The target is the negative modulator of initiation of replication from Ferrimonas balearica.

Target sequence: MKYIEIDDELYRYIASNTQQIGESASDILRRLLGLEVTAEAESIPERISEPSMEGVEEAAPVRSAVAEAGVFEELVDDEQLPRQKGAVGRFLYLLDCLYRQHPSAFDGVLAIRGRDRLYFSQSKEALLKASPSANPKQIGASPFWVSANNNTAKKRAILEEVLEILGCQKALAARIAEQV

Starting minibinder sequence: QSRVDKMFGAFLEVIRIVEDPDDRKQVLVQFREFLEKARAYRRDPGDRRIRDDLFEFMEDVYEGFFAQYLPPEEYDDFLNS

In silico complex, binder last:
Amino acid sequence: MKYIEIDDELYRYIASNTQQIGESASDILRRLLGLEVTAEAESIPERISEPSMEGVEEAAPVRSAVAEAGVFEELVDDEQLPRQKGAVGRFLYLLDCLYRQHPSAFDGVLAIRGRDRLYFSQSKEALLKASPSANPKQIGASPFWVSANNNTAKKRAILEEVLEILGCQKALAARIAEQV
Amino acid sequence: QSRVDKMFGAFLEVIRIVEDPDDRKQVLVQFREFLEKARAYRRDPGDRRIRDDLFEFMEDVYEGFFAQYLPPEEYDDFLNS
Repeated sequence: MKYIEIDDELYRYIASNTQQIGESASDILRRLLGLEVTAEAESIPERISEPSMEGVEEAAPVRSAVAEAGVFEELVDDEQLPRQKGAVGRFLYLLDCLYRQHPSAFDGVLAIRGRDRLYFSQSKEALLKASPSANPKQIGASPFWVSANNNTAKKRAILEEVLEILGCQKALAARIAEQV
Repeated sequence: QSRVDKMFGAFLEVIRIVEDPDDRKQVLVQFREFLEKARAYRRDPGDRRIRDDLFEFMEDVYEGFFAQYLPPEEYDDFLNS
């Protein structure tokens, strides 16, 4: 049995979710989390994963598939950006646009590294192995995955590097990235 | 601290509303990591490395995960605490 320290707010919340007299905090937390934490994951991974694609928020309107001249410039004030959910939504949307525009060159993003973390991979598992809390997200329908758990400043810095790798001029890259 | 308390509340709120199985697994992993970092911070709140590590993690999670589930007003409130 392992013990953790919790503050009064967590304690009160756990206690307020008691459904049976005498049930343990572990029992309450497992119920609240909706998952067997140390469970032998077989009950969830396969079946539930399939339905999750139905609830996908595909970030990939086909806006950029058509443009040749000024491809990077079209991402400035893109109509779909305000429709994305938060900075993470805008980040994923722009990466998908860039993959669609530059599918052959996009593997250059695999060279982008943070100080102590991996940002891009073609393996979801590699991102999770590098950081269990990476929150990996697939970039559109591409074979590429990105760690989504980065603050906005980091997302902007990552996106600037992606844009420059793909040939975008620095000033325009900064302009596009500030939209995240 | 006040920002840590708000982060804890946000975790509990997101845990209750997340339905996607992969996201439910992720929020659990993030919550455990948050609790470990918050515990370290409460034991030694003067250690700048511990504080910066916790606060960077909280921002990473909020802007990478919670932003898809919580209204923007909550994040503004978190940042101002």

All structures and binding outcomes here are computed predictions, not measurements.

## Round 1

True or false: relative to the starting design, F8R+E59S would favor binding.

Result: True, as predicted, and this variant becomes the template, the best design so far. Binder Glu59 only grazes target Asn151, whereas the shorter Ser59 hydrogen-bonds to it, as binder Asp60 now does too. Arg8 gives up Phe8's packing against target Leu10 and finds no steady partner. Serine looks the likelier contributor, but the replacements come together and the pose shifts.

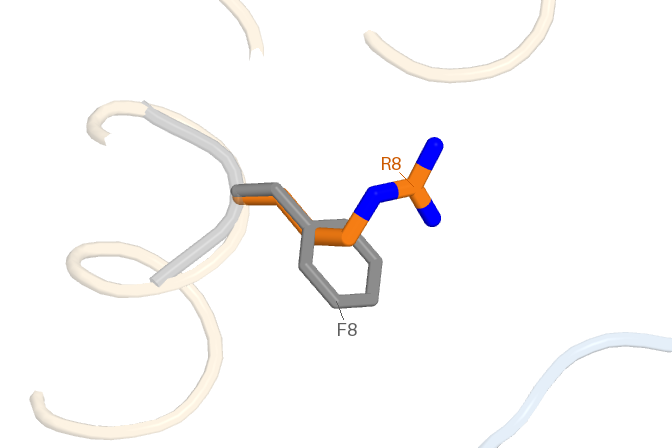
F8R, with the old side chain gray and the new one orange; target residues, blue in close-ups, are too distant to appear. The close-ups each come from a single predicted structure, whose polar contacts are dashed; the text follows the consensus of the predictions, so the two can differ.

## Round 2

Sort R8F+Q26M+V29I+F65L into one of three bins: stronger binder, weaker binder, or no change.

Result: A stronger predicted binder, and the new template. Restored Phe8 finds a hydrophobic partner in target Leu33. Met26 loses glutamine's hydrogen bonds to the target backbone but still lies against Ser133 and Asn135. Ile29 keeps contact with target Pro132, while Leu65 hardly reaches Asn135. In the shifted pose, binder Val61 gains a backbone hydrogen bond to target Asn149. No single replacement can take the credit.

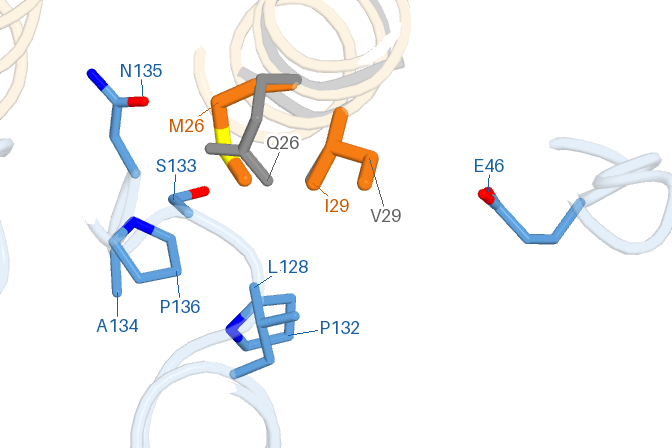
Q26M and V29I near target Pro132, Ser133 and Asn135.

## Round 3

Is it correct to say that V61H+L65S outperforms the template in binding?

Result: No; it is predicted to underperform badly. Binder Val61 and Leu65 sit by target Asn149 and Asn135, respectively, but the variant cannot be placed reliably. Making both side chains polar may disturb the packing around the end of binder helix 3.

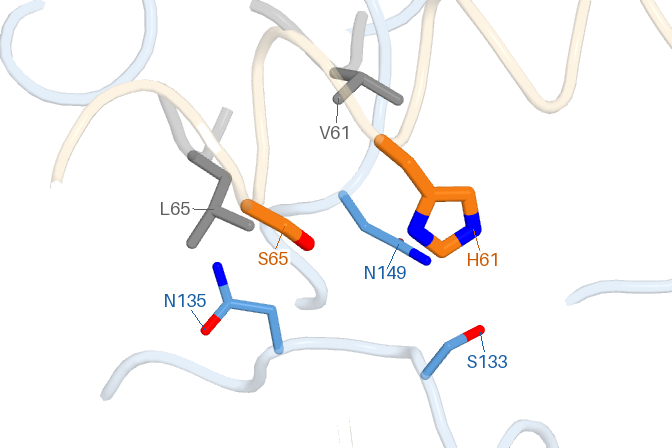
V61H and L65S with target Ser133, Asn135 and Asn149.

## Round 4

True or false: Q68E+Y75K would improve on the template's binding.

Result: True in the model, and both replacements carry forward. Gln68, in a binder loop, merely brushes target Lys85 and Val88, while Glu68 forms a salt bridge with target Lys137. An acid plausibly suits this lysine-bearing surface. Binder position 75 has no steady contact either way, but the pose shifts and binder Phe34 meets target Leu33, so the bridge may be only part of the cause.

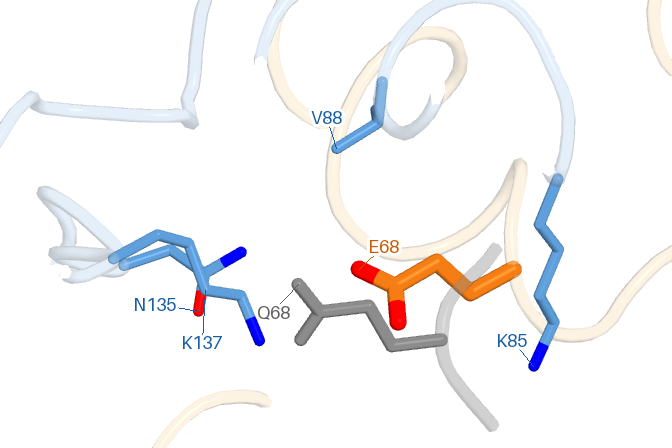
Q68E with target Lys85, Val88, Asn135 and Lys137.

## Round 5

Does S59E+V61S give a stronger binder, a weaker binder, or no change?

Result: A far weaker predicted binder, so the template stays. Binder Ser59 and the Val61 backbone hydrogen-bond to target Asn151 and Asn149, respectively. With both replaced, no dependable pose emerges to show which change does the damage.

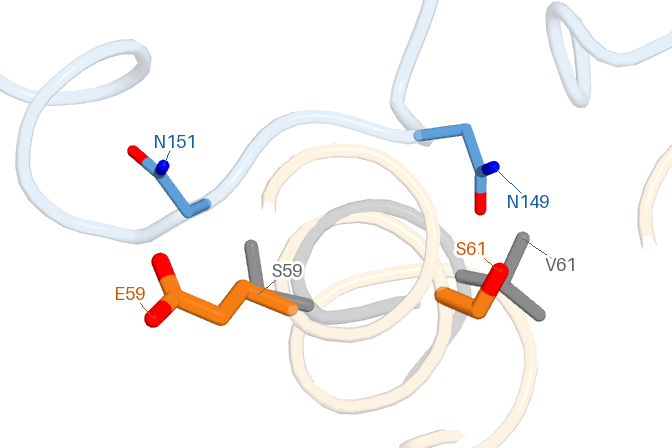
S59E and V61S beside target Asn149 and Asn151.

## Round 6

Would D52L+V61L outperform the template?

Result: No; its computed binding is much worse, and it is dropped. Binder Asp52 has no steady target contact to lose, whereas Val61 adjoins target Asn149. The variant's placement is uncertain. Leucine is hydrophobic too, so size or shape may matter at 61, although D52L could also contribute.

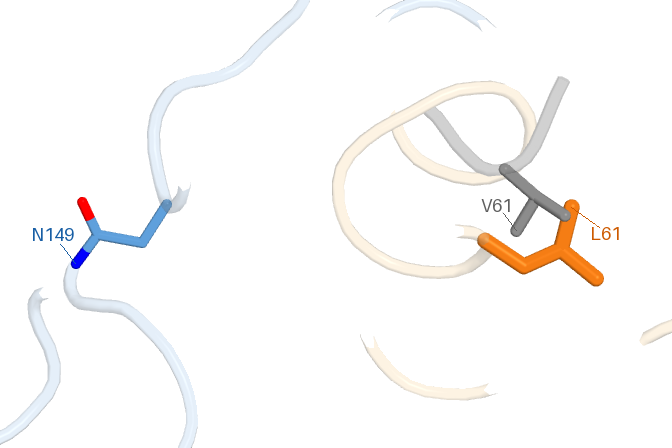
V61L beside target Asn149.

## Round 7

True or false: relative to the template, I29V+S59E would favor binding.

Result: False; predicted binding is about the same, and the template stands. The smaller Val29 keeps target Pro132 but loses Ser133. Glu59 trades the hydrogen bond to target Asn151 for packing against Pro51. The shifted pose brings binder Ala38 and Arg39 onto target Leu33 and Leu32, perhaps compensating. Tolerance of Glu59 here casts suspicion on V61S in round 5.

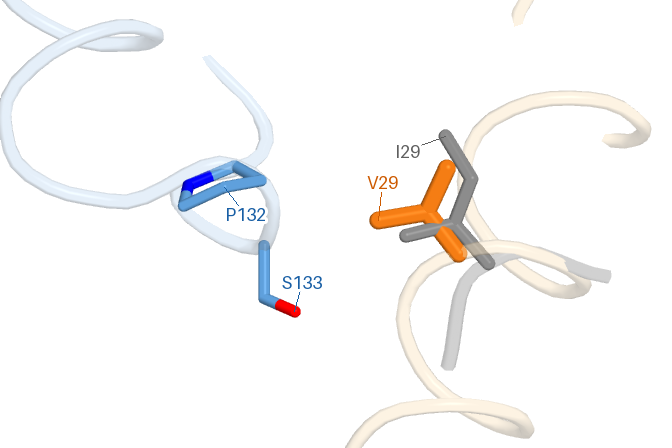
I29V with target Pro132 and Ser133.

## Round 8

Where does S2L+F55V belong: stronger binder, weaker binder, or no change?

Result: Weaker, by prediction, and it is not kept. Unlike Ser2, Leu2 reaches the target, at Glu40 and Ala41, while position 55 has no steady contact in either form. The pose moves, however, and binder Leu12, Phe31 and Phe34 leave target Ile4, Leu10 and Leu33. New contacts at the binder's tip seem a poor exchange for that hydrophobic packing.

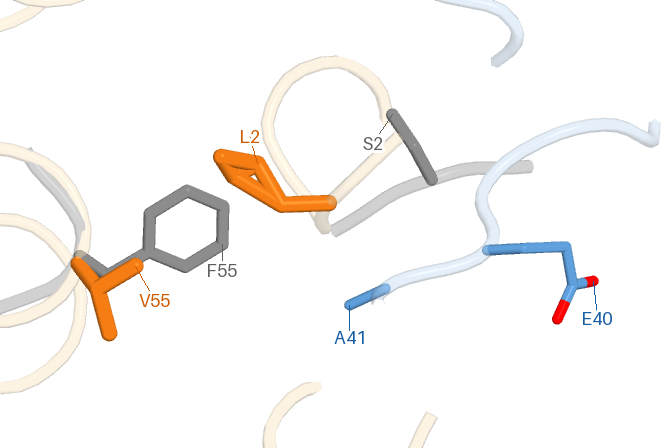
S2L and F55V, with target Glu40 and Ala41.

## Round 9

Is it correct that E56Q+S81V binds better than the template?

Result: No; it is expected to underperform and is set aside. Binder Glu56 packs against target Lys154 and forms a salt bridge with it, while neutral Gln56 only skims that area. Val81 adds a backbone hydrogen bond to target Glu46. The lost charge pair is a plausible cause, though binder Phe8 also slips off target Leu33.

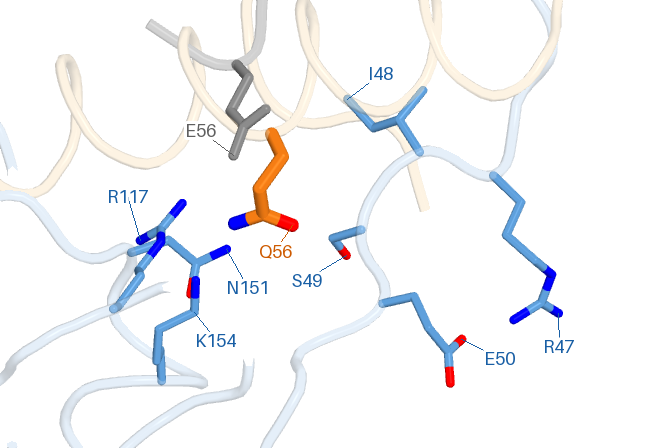
E56Q near target Arg117, Asn151 and Lys154.

## Round 10

True or false: R42W+V61L would strengthen binding over the template.

Result: False; it strongly disfavors modelled binding and is discarded. Binder Arg42 makes only glancing contact with target Gly34, and the variant yields no trustworthy pose. V61L has now fared badly with different partners, which implicates it without clearing the bulky tryptophan.

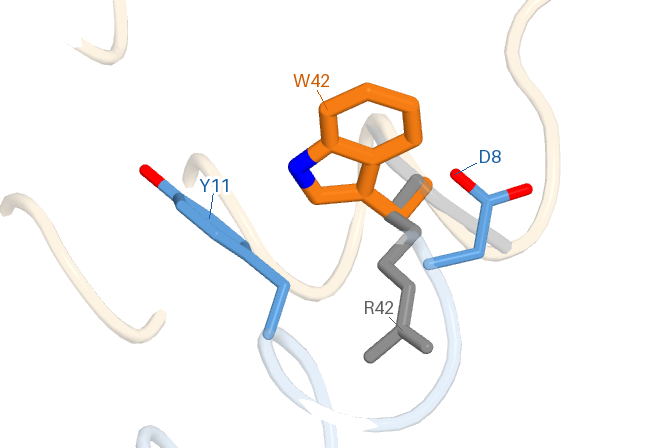
R42W with target Asp8 and Tyr11.

## Round 11

Classify M26Q+R32E against the template: stronger, weaker, or unchanged?

Result: Far weaker in predicted binding, so the template holds. Gln26 regains hydrogen bonds to the backbone of target Pro132 and Asn135. Glu32, replacing an arginine with no steady contact, lies against target Leu33 and Leu35, and binder Phe8 moves from target Leu29 and Leu33 to Leu10. A carboxylate among leucines is probably costly, though its effect is not isolated.

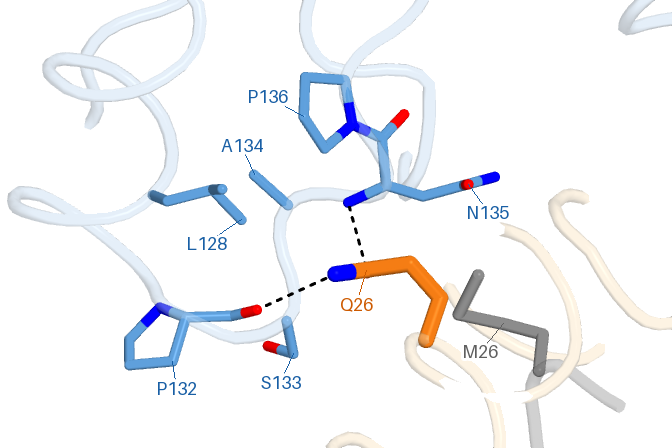
M26Q near target Pro132, Ser133 and Asn135.

## Round 12

Does Q30L+R39E outperform the template?

Result: No; it falls far short in the prediction and is rejected. Leu30 still touches target Ser133 but cannot make glutamine's hydrogen bond to its backbone. Binder position 39 reverses charge while staying at the fringe, near target Leu32. As the pose shifts, binder Asp23 loses its salt bridge to target Lys137, and binder Glu33 its hydrogen bond to Ser133. These polar losses may add up.

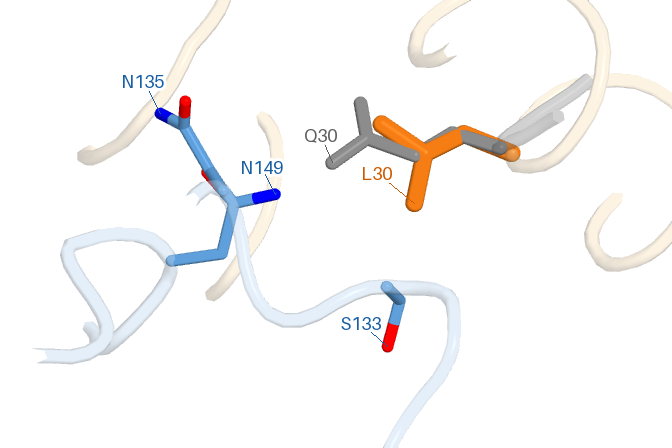
Q30L with target Ser133, Asn135 and Asn149.

## Round 13

True or false: relative to the template, V61S+E68Q would favor binding.

Result: False; it is predicted to disfavor binding, and neither replacement is kept. Gln68 forfeits the salt bridge to target Lys137, and binder Phe8 and Phe31 lose their leucine partners on the target. Ser61 retains the backbone hydrogen bond to target Asn149, so any advantage of valine probably lies in how its side chain supports the binder's shape.

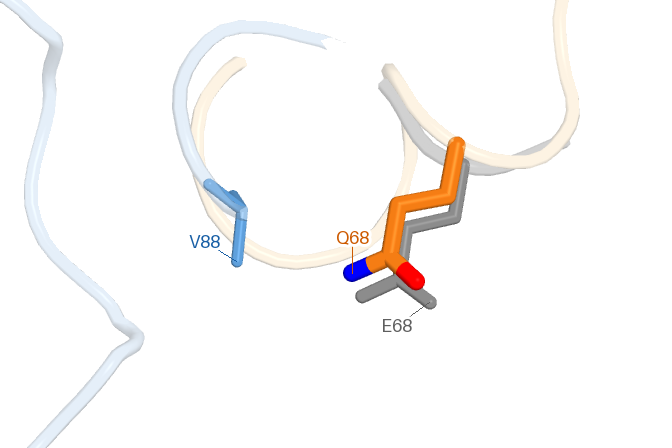
E68Q with target Val88.

## Round 14

Which bin fits F8R+R42L: stronger binder, weaker binder, or no change?

Result: No appreciable change in computed binding, and the template remains. Binder Phe8 rests on target Leu29 and Leu33; in a shifted pose, Arg8 instead forms salt bridges with target Asp7 and Glu9. Leu42 has no steady partner. Charge pairing on this acidic patch appears to offset the lost hydrophobic packing.

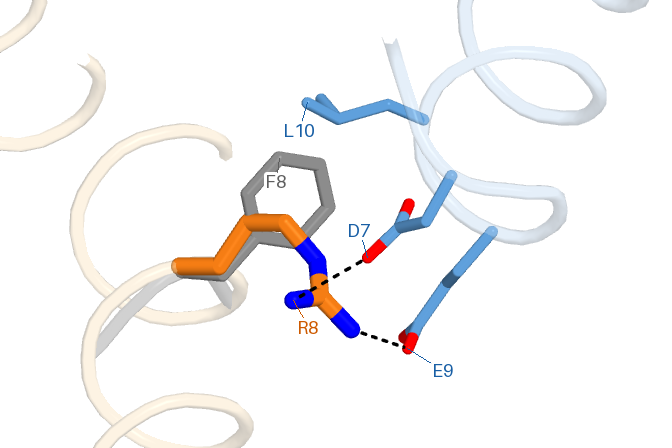
F8R with target Asp7, Glu9 and Leu10.

## Round 15

Is it correct to say that E13D+I15Y+I29R+R42L outperforms the template?

Result: No; predicted performance is on par, and nothing carries forward. The larger Tyr15 reaches target Ile44 and the Glu42 backbone. Arg29 keeps the packing against target Pro132 and adds a salt bridge to Glu46. Binder Asp13 and Leu42 make no steady contact. The gains may be cancelled by binder Phe8 leaving target Leu33 and binder Asp23 leaving target Lys137.

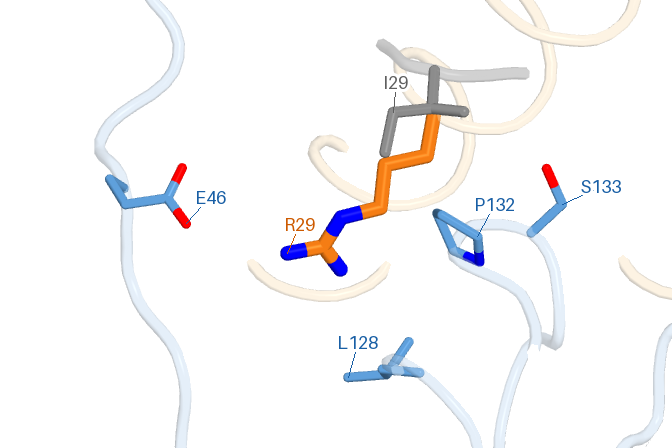
I29R with target Glu46, Leu128, Pro132 and Ser133.

## Round 16

True or false: S59E+V61T would bind better than the template.

Result: False; modelled binding is far worse, and the template stays. No reliable pose shows what becomes of the hydrogen bonds to target Asn149 and Asn151. Since S59E is tolerated in round 7, Thr61 is the likelier culprit: it resembles valine in shape but swaps a methyl for a polar hydroxyl.

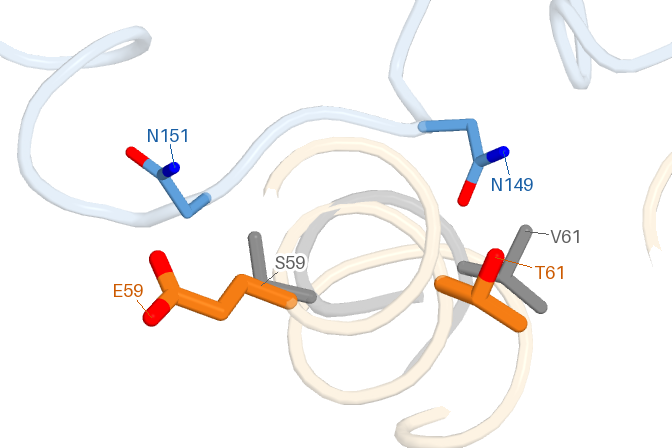
S59E and V61T beside target Asn149 and Asn151.

## Round 17

Sort D5E+Q30M: stronger binder, weaker binder, or no change.

Result: A stronger predicted binder, which becomes the template. Glu5 lies against target Leu35, as Asp5 does. Met30 gives up glutamine's hydrogen bond to target Ser133 and packs against Asn135 and Asn149 instead. Its long, flexible side chain may fit where the branched Leu30 of round 12 does not reach, although neither is tested alone.

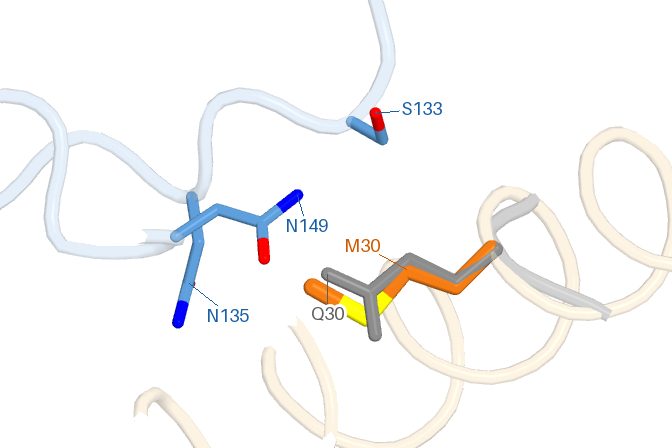
Q30M with target Ser133, Asn135 and Asn149.

## Round 18

Would F8R+F31Y outperform the template?

Result: No; expected binding is about equal, so the template is retained. Arg8 again exchanges phenylalanine's leucine contacts for salt bridges with target Asp7 and Glu9. Tyr31 stays on target Leu10 and adds a hydrogen bond to Asp7. The pose shifts and binder Asp23 loses target Lys137, so gains and losses seem to balance.

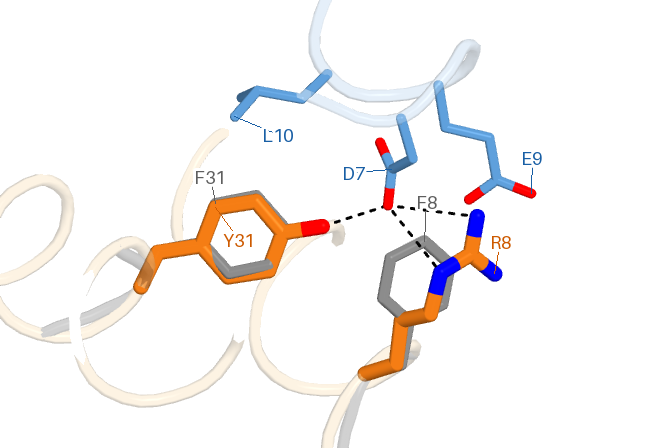
F8R and F31Y with target Asp7, Glu9 and Leu10.

## What the target wants

The best design comes from round 17 and is predicted to bind far better than the start, with a confidently modelled interface. It carries D5E+Q26M+V29I+Q30M+E59S+F65L+Q68E+Y75K.

Final sequence: QSRVEKMFGAFLEVIRIVEDPDDRKMVLIMFREFLEKARAYRRDPGDRRIRDDLFEFMSDVYEGLFAEYLPPEEKDDFLNS

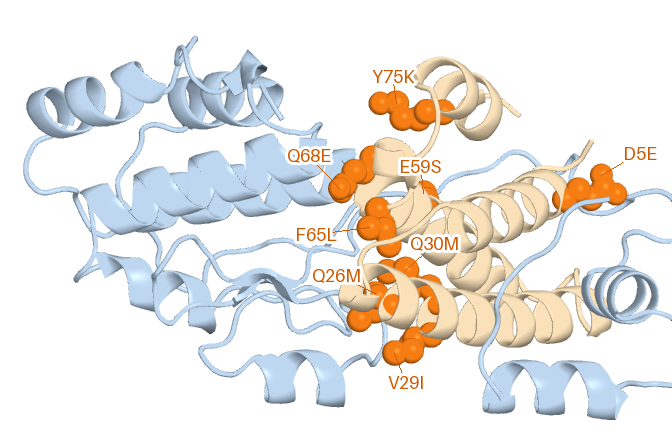
The final complex, with the target pale blue, the binder pale orange and side chains that differ from the start as orange spheres.

The predictions favor hydrophobic cover for target Leu10, Leu29, Leu33 and Leu35, supplied by binder Phe8, Phe31, Phe34 and Leu35. Variants with Arg8 paired to the target's acidic patch only break even. Along target Pro132 to Asn135, the favored binder side chains are nonpolar Met26, Ile29 and Met30, flanked by Glu33 bonding to target Ser133 and Asp23 pairing with target Lys137.

On binder helix 3, the predictions favor polar partners: acidic Glu56 and Asp60 for target Lys154, with Asp60 also reaching Arg117, a small Ser59 for target Asn151, and Glu63 for target Thr152. An acid at binder position 68 also appears useful, though in the final model it rests against target Lys85 and no longer bridges to Lys137.

Above all, they favor keeping binder Val61, since every variant with histidine, serine, leucine or threonine there fares worse, albeit always alongside another replacement. They also caution against neutralizing binder Glu56, introducing an acid at binder position 32, and trading central hydrophobic packing for contacts at the binder's ends.